# Fitting a minibinder to the sheet of a DUF4440 protein

The surface we want to cover is made mostly of β-strands. It offers a stretch of leucine, valine, isoleucine and methionine side chains, together with tyrosines, charged residues and backbone groups available for hydrogen bonding. It belongs to our target, a DUF4440 domain-containing protein from Eubacteriales Family XII. Incertae Sedis.

Here is the target: MERSLDQIRKDIDKGNAKWIQAWKNQDSVALSNAFHPNGAILTDGGAMMHGRKEIAEGIGQTMKRIGRAVFTIETIDVYHVDGDIYEKGKYTLTTEHTEDSSGNFVVVWKYGEDGELYFYRDIGI

And here is the starting minibinder, 70 residues long: MTAEEKTKEFVNTTLEELATFDEKLDFLYGVLVAIIKKHMDSTPFTDSDLRLIEYSHDLHLEVSEEKKKQ

In silico complex, binder last:
Amino acid sequence: MERSLDQIRKDIDKGNAKWIQAWKNQDSVALSNAFHPNGAILTDGGAMMHGRKEIAEGIGQTMKRIGRAVFTIETIDVYHVDGDIYEKGKYTLTTEHTEDSSGNFVVVWKYGEDGELYFYRDIGI
Amino acid sequence: MTAEEKTKEFVNTTLEELATFDEKLDFLYGVLVAIIKKHMDSTPFTDSDLRLIEYSHDLHLEVSEEKKKQ
Repeated sequence: MERSLDQIRKDIDKGNAKWIQAWKNQDSVALSNAFHPNGAILTDGGAMMHGRKEIAEGIGQTMKRIGRAVFTIETIDVYHVDGDIYEKGKYTLTTEHTEDSSGNFVVVWKYGEDGELYFYRDIGI
Repeated sequence: MTAEEKTKEFVNTTLEELATFDEKLDFLYGVLVAIIKKHMDSTPFTDSDLRLIEYSHDLHLEVSEEKKKQ
């Protein structure tokens, strides 16, 4: 099924909303379910989390350490290349227990077999 | 040979020469940073840059998974 750029952008916004809500709720399982089953996170420090179980465990440890966390996300560009969907964006992060931060990100998005759009490769730098 | 193909060849050759998983992972992370930071201003990514980003991330994932088997 081919989707319009408008639908792709709405689906990205929905996925980013799940990310924001999961961090605010400190809900690592909800966060992991926003990822494709074969999804992965490469963190700023070079650590890799692959699959929902590792994502829930690794992000859960981060959530405990930093406390309640409020992300903002600004989508800058969306690309559709060779069937893959890429987002370039900016985030801010305010936390209960650690210094505020901001940065840039690239996400590869992938539609699942259920027709929903999931985080597939999340790349922090 | 395109710049994209030359870059993939360089990455693969370098991975074969590096002795440890940690060296390979550091190298691949450095490749990702180099490509991504080139375009974190207002300049959009090229299609080739995006393909190289995903390629390099997937290689980092493969090396990370292989390291876990040790």

The binder meets this surface with its second helix, its third helix and the loop between them. We make one substitution at a time in the current lead, which at first is the starting design. Every structure and every change in binding that follows comes from computation, and none from measurement.

## 1. Serine in place of Ala19

We begin in a binder loop, where Ala19 has no lasting contact with the target, and put in serine. The design scores about level with the current lead. Serine finds no partner on the target either, so its added hydroxyl probably has little to influence. We keep alanine.

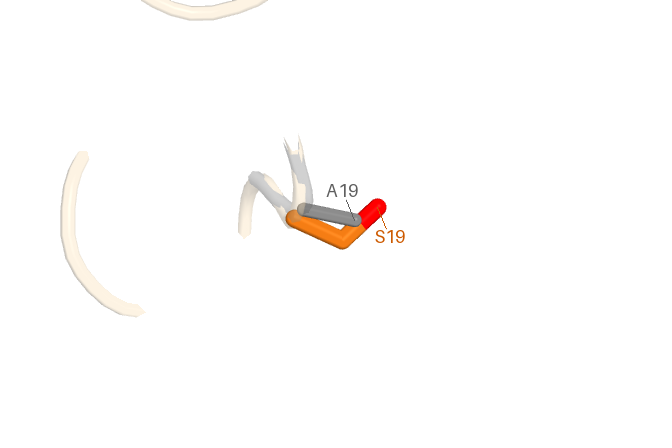
Serine (orange) in place of binder Ala19 (gray), with no target residue, blue in these close-ups, near enough to draw. The close-ups each come from a single predicted structure, whose polar contacts are dashed; only those that persist from model to model count as bonds in the text.

## 2. Phenylalanine in place of Tyr55

Tyr55, on the binder's third helix, makes no consistent contact with the target, and phenylalanine removes only its hydroxyl. This is predicted to weaken binding greatly. The binder can no longer be placed on the target with confidence. Perhaps the hydroxyl supports the binder's own fold, but the contacts offer no explanation. Tyrosine stays.

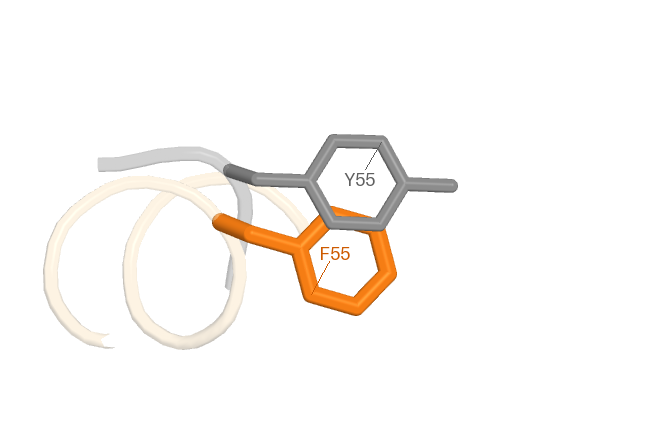
Phenylalanine in place of binder Tyr55, with no target residue close enough to show.

## 3. Tyrosine in place of Met40

In the connecting loop, the binder's Met40 rests against target Asn104. With tyrosine there, predicted binding is essentially unchanged. Yet the ring reaches target Ile76, Lys88 and Lys90 as well as Asn104, and the residue forms hydrogen bonds with Lys88 and the backbone of Gly89 and Phe105. Meanwhile, binder Asp41 loses its backbone hydrogen bond to Lys88. Gains and losses may cancel, and we keep methionine.

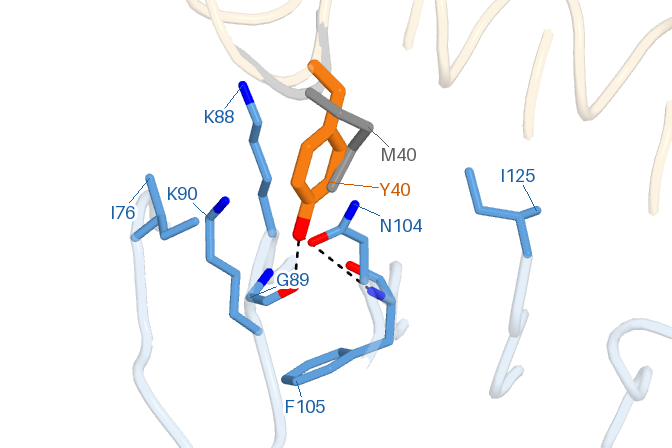
Tyrosine in place of binder Met40, among target Ile76, Lys88, Gly89, Lys90, Asn104 and Phe105.

## 4. Glutamine in place of Ile36

From the second helix, binder Ile36 sits on a hydrophobic patch formed by target Val106, Ile123 and Ile125. Glutamine here is computed to be unfavorable. It keeps Val106 and Ile125 but loses Ile123, although binder Val33 now touches Ile125. The likely cost is burying a polar amide against side chains that cannot hydrogen-bond with it. Isoleucine remains.

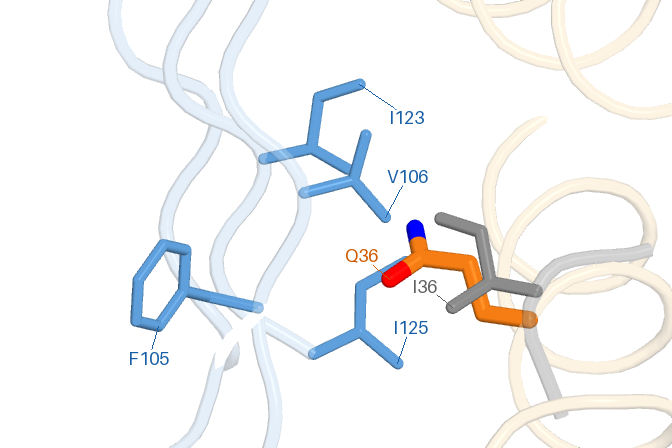
Glutamine in place of binder Ile36, beside target Phe105, Val106, Ile123 and Ile125.

## 5. Glutamine in place of Leu61

On the third helix, binder Leu61 lies against target Ala40, Met48 and His50. The glutamine design scores below the current lead. It gives up Ala40 and gains a hydrogen bond to His50, while binder His60 gains one to the backbone of target Gly46. These bonds apparently do not repay the loss of leucine's nonpolar packing, so we leave this substitution behind.

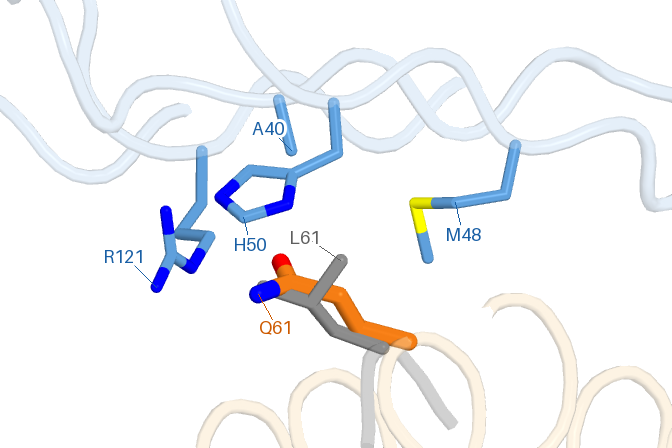
Glutamine in place of binder Leu61, with target Ala40, Met48, His50 and Arg121.

## 6. Isoleucine in place of Ser56

Binder Ser56, also on the third helix, has no steady partner on the target. Putting isoleucine there is predicted to strengthen binding. The new side chain has no such partner either, but binder Leu32, on the second helix, now packs against target Ile123. The effect may be indirect, with a larger hydrophobic residue settling the binder's helices together. This design becomes the current lead, and we carry Ile56 forward.

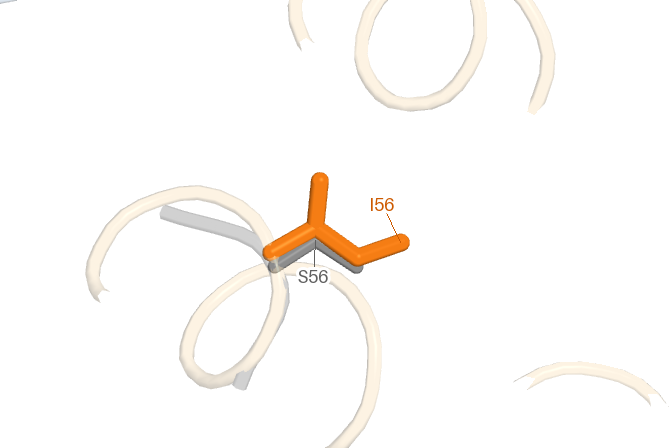
Isoleucine in place of binder Ser56, too far from the target for any of its residues to appear.

## 7. Isoleucine in place of Pro44

Back in the connecting loop, binder Pro44 only grazes target Asp77 and Tyr79 in the current lead. Isoleucine is predicted to impair binding severely. It just brushes Tyr79, and binder Met40 gains a backbone hydrogen bond to target Lys88. Such small shifts hardly explain the result. Proline restricts the backbone, so its role may be to hold the loop in shape. We retain it.

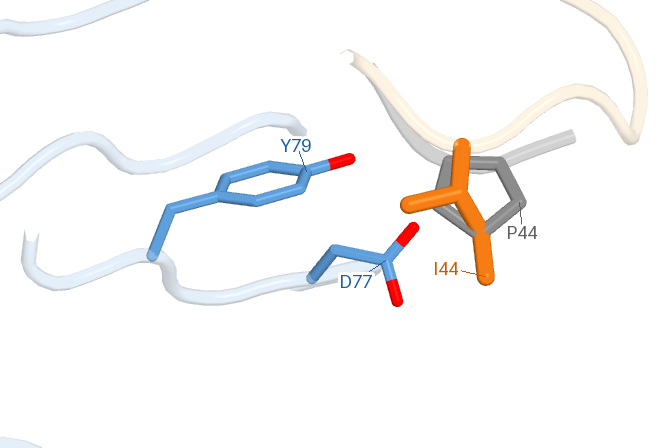
Isoleucine in place of binder Pro44, near target Asp77 and Tyr79.

## 8. Tryptophan in place of Ile53

Ile53, on the binder's third helix, makes light contact with target Val106. The design with tryptophan is inferior by the score. The large ring spreads over target Val106, Val108, Arg121 and Ile123, but look at its neighbors. Binder His57 loses target Leu42 and Ile123, and binder Tyr29 trades target Gly46 for Ile123. The extra bulk seems to displace useful packing, and the lead is unchanged.

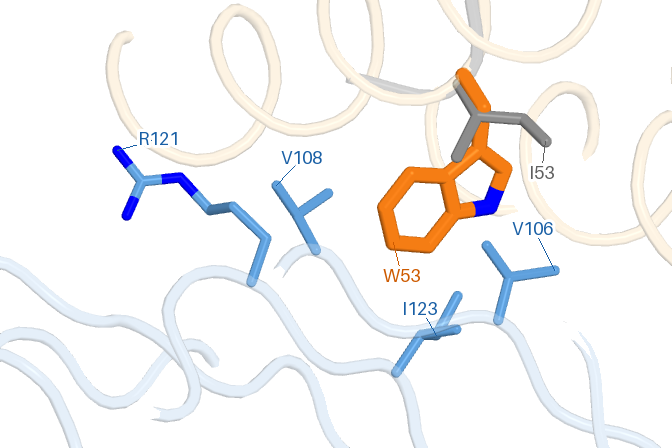
Tryptophan in place of binder Ile53, with target Val106, Val108, Arg121 and Ile123.

## 9. Isoleucine in place of Leu50

Binder Leu50, early in the third helix, nestles against target Tyr79 and Tyr86. Isoleucine moves the side chain's branch closer to the backbone. The design scores far below the current lead.

Both tyrosine contacts survive, target Val81 joins them, and binder Tyr29 gains a hydrogen bond to the backbone of target Gly124. However, the salt bridge from binder Arg51 to target Asp82 disappears. The altered branching may shift how this helix sits. Leucine stays.

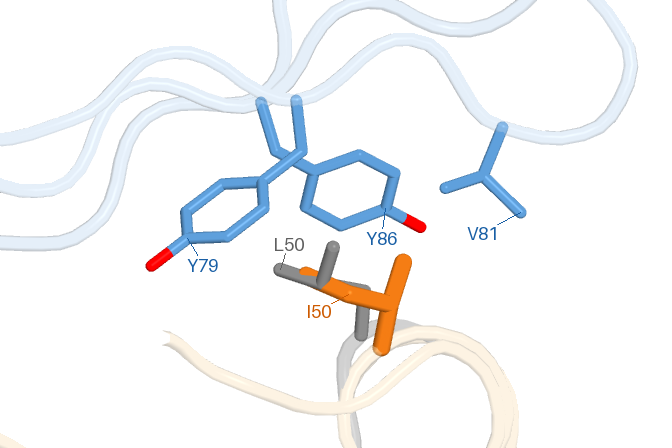
Isoleucine in place of binder Leu50, beside target Tyr79, Val81 and Tyr86.

## 10. Methionine in place of Leu61

We return to binder Leu61, which in the current lead touches target Met48 and His50, and try methionine. The substitution is predicted to weaken binding. Methionine keeps both partners and also reaches target Arg121. Like glutamine, it is more flexible than leucine, which suggests that a compact shape matters here along with hydrophobicity. We stay with leucine.

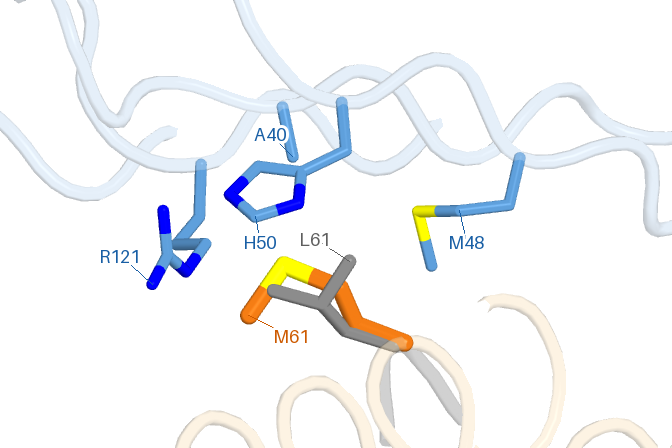
Methionine in place of binder Leu61, near target Ala40, Met48, His50 and Arg121.

## 11. Tryptophan in place of Phe45

In the binder's loop, Phe45 packs against target Tyr79, Lys88 and Val106, while its backbone hydrogen-bonds to Tyr79. Enlarging the ring to tryptophan is computed to be unfavorable. All the same contacts persist, so they do not tell us why. The space may simply suit the smaller ring, and we keep phenylalanine.

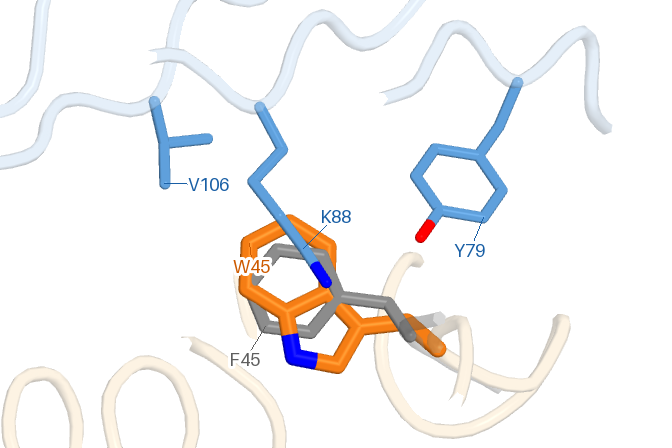
Tryptophan in place of binder Phe45, among target Tyr79, Lys88 and Val106.

## 12. Tryptophan in place of Ile36

Now we put tryptophan where binder Ile36 covers target Val106, Ile123 and Ile125. By the score, this design is greatly inferior. The ring picks up target Asn104 and Phe105 but leaves Ile123, and binder Leu32 loses Ile123 too. A side chain this large probably props the second helix away from that part of the patch. We set the design aside.

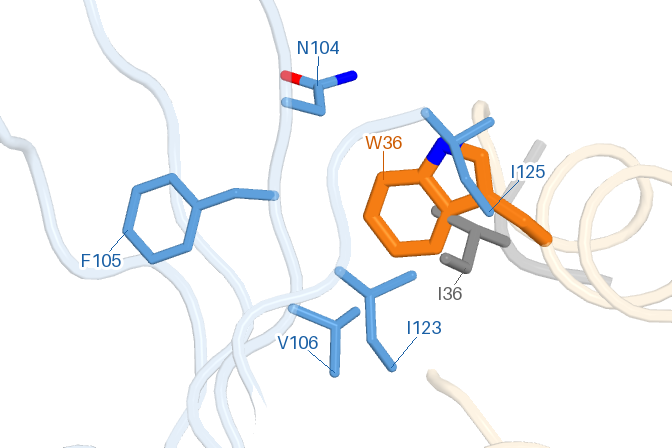
Tryptophan in place of binder Ile36, with target Asn104, Phe105, Val106, Ile123 and Ile125.

## 13. Phenylalanine in place of Leu61

Phenylalanine brings a flat, rigid ring to the spot where binder Leu61 meets target Met48 and His50. It is predicted to impair binding sharply. The same partners remain, and binder Tyr29 gains a hydrogen bond to the backbone of target Gly124, so the contacts leave the drop unexplained. Taken with glutamine and methionine, it suggests a preference for leucine's particular shape, which we retain.

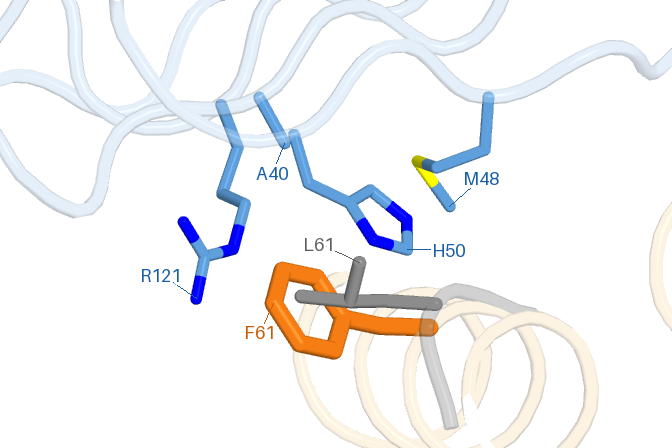
Phenylalanine in place of binder Leu61, beside target Ala40, Met48, His50 and Arg121.

## 14. Valine in place of Tyr29

Tyr29 extends from the binder's second helix across target Leu42, Asp44 and Gly46, and hydrogen-bonds to the backbone of Asp44. With valine there, the design scores far below the current lead. Only a glancing contact with Gly46 is left. Valine is presumably too short to span the gap, and it has no hydroxyl to offer. Tyrosine remains.

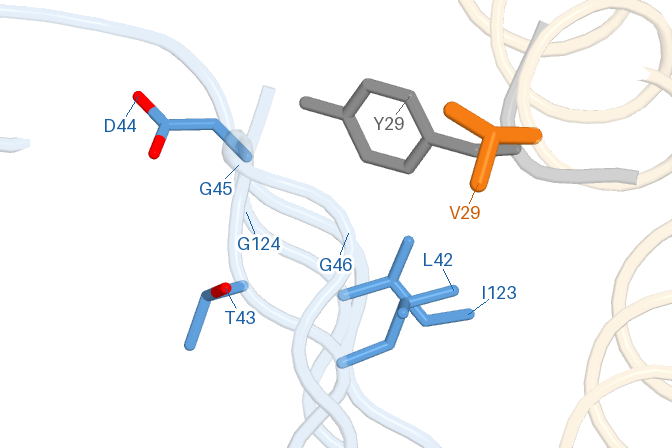
Valine in place of binder Tyr29, with target residues including Leu42, Thr43, Asp44, Gly45 and Gly46.

## 15. Isoleucine in place of Tyr29

What about isoleucine at the same binder position, where tyrosine covers target Leu42, Asp44 and Gly46? This substitution is computed to be highly unfavorable. Isoleucine reaches Leu42, but the other contacts and the hydrogen bond are gone. Both aliphatic replacements point to a need for tyrosine's long ring, its hydroxyl or both. The lead stands.

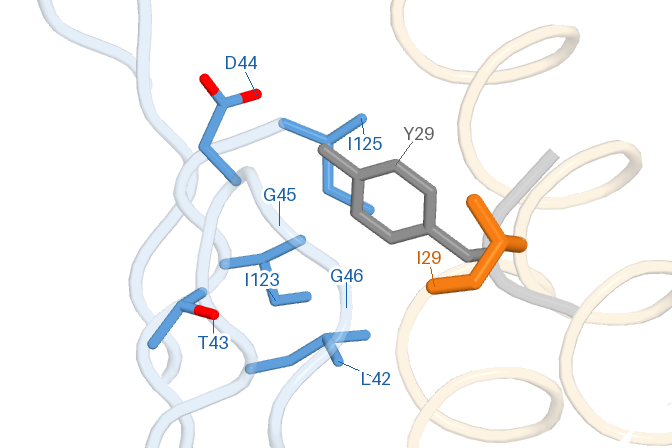
Isoleucine in place of binder Tyr29, with target residues including Leu42, Asp44, Gly46, Ile123 and Ile125.

## 16. Tryptophan in place of His57

From the third helix, binder His57 touches target Ala40, Leu42, Met48, Arg121 and Ile123, and hydrogen-bonds to the backbone of Asp122. Tryptophan scores about the same as the current lead. It adds packing against target Ile41 and Asp122 but loses Met48 and the hydrogen bond, while binder Tyr29 stops packing against target Asp44. This looks like an even trade, and we do not adopt it.

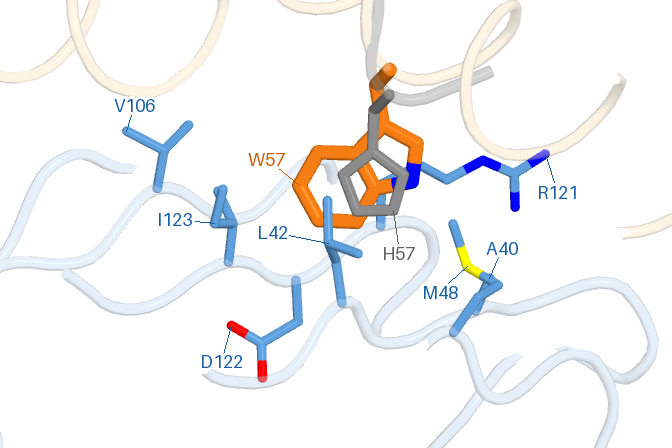
Tryptophan in place of binder His57, among target Ala40, Leu42, Met48, Arg121, Asp122 and Ile123.

## 17. Threonine in place of Ile36

Threonine branches as isoleucine does, but is smaller and polar. We try it where binder Ile36 meets target Val106, Ile123 and Ile125, and it is predicted to weaken binding. Only Ile125 stays in contact. Together with glutamine and tryptophan, this suggests that the patch suits a medium-sized nonpolar side chain. We keep isoleucine.

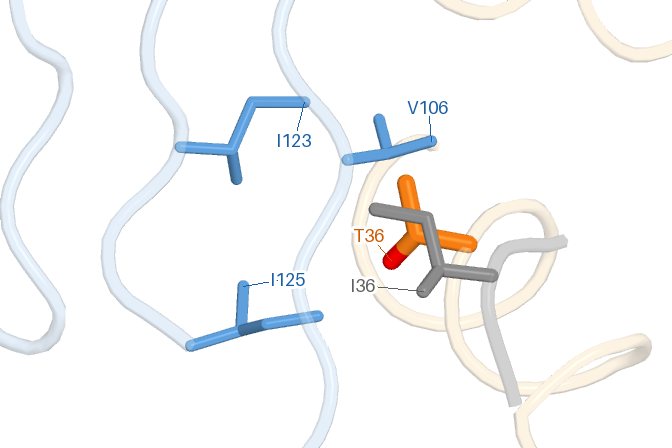
Threonine in place of binder Ile36, beside target Val106, Ile123 and Ile125.

## 18. Glutamate in place of Phe45

Glutamate puts a negative charge where binder Phe45 lies against target Tyr79, Lys88 and Val106. The design is far inferior by the score. No reliable bound arrangement emerges, so we cannot describe new contacts. Losing the ring and burying a charge probably cost more than the nearby lysine could repay. Phenylalanine stays.

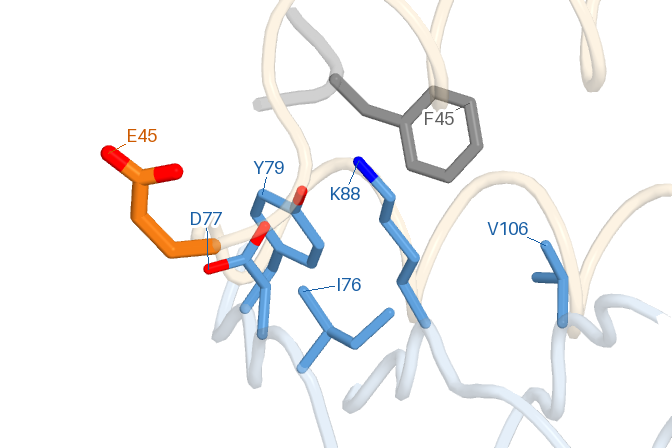
Glutamate in place of binder Phe45, overlaid on the current lead's pose, with target Ile76, Asp77, Tyr79, Lys88 and Val106.

## 19. Phenylalanine in place of His57

Binder His57 sits among target Ala40, Leu42, Met48, Arg121 and Ile123, with its hydrogen bond to the Asp122 backbone. Phenylalanine here is predicted to improve binding. It gives up that bond but keeps every packing partner, including the Met48 that tryptophan loses, and adds packing against target Ile41 and Asp122. A nonpolar ring of moderate size seems to fit this largely hydrophobic site best. This design becomes the current lead.

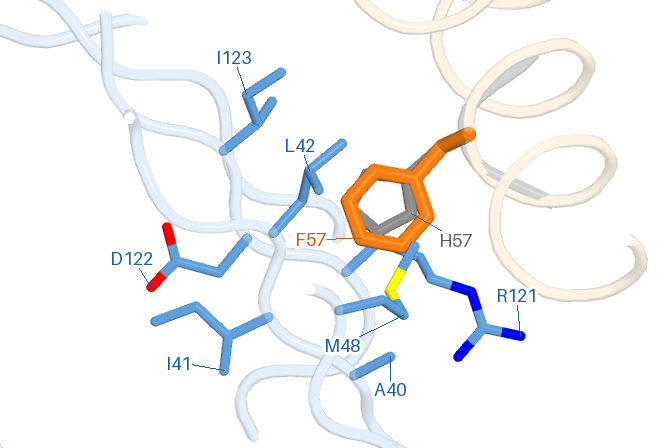
Phenylalanine in place of binder His57, among target Ala40, Ile41, Leu42, Met48, Arg121, Asp122 and Ile123.

## What this surface asks of a binder

The best design overall has isoleucine in place of Ser56 and phenylalanine in place of His57. It scores far above the starting design, and its interface is predicted with confidence.

Here is its sequence: MTAEEKTKEFVNTTLEELATFDEKLDFLYGVLVAIIKKHMDSTPFTDSDLRLIEYIFDLHLEVSEEKKKQ

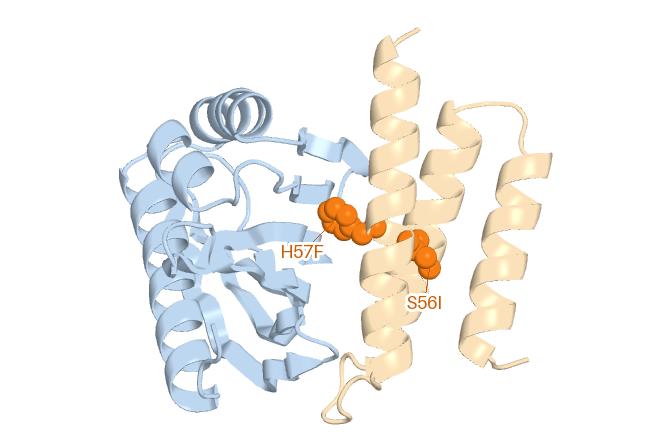
The whole final complex, with the target pale blue, the binder pale orange, and the substituted Ile56 and Phe57 side chains as orange spheres.

The predictions favor hydrophobic side chains matched closely in size and shape to their sites. On the binder's second helix, that means tyrosine at 29 over target Leu42 and Gly46, and isoleucine at 36 on target Val106, Ile123 and Ile125. In the loop, it means phenylalanine at 45 against target Tyr79, Lys88 and Val106. On the third helix, it means leucine at 50 against target Tyr79 and Tyr86, phenylalanine at 57 by target Leu42, Met48 and Ile123, and leucine at 61 on target Met48 and His50.

Polar contacts accompany this packing in the model. The loop's backbone hydrogen-bonds to target Tyr79 and Lys88, and binder Arg51, Asp58 and Lys68 form salt bridges with target Asp82, Arg121 and Glu54, respectively, though no substitution tests those bridges directly. The predictions also favor Pro44, Tyr55 and Ile56 in the binder, which touch the target little or not at all and may support the binder's shape.

They argue against polar replacements at binder positions 36, 45 and 61, bulkier rings at 36, 45, 53 and 61, shorter aliphatic side chains at 29, and even close relatives of leucine at 50 and 61. On this surface, they favor a side chain that fits its site and preserves its neighbors' packing over one that merely touches more of the target.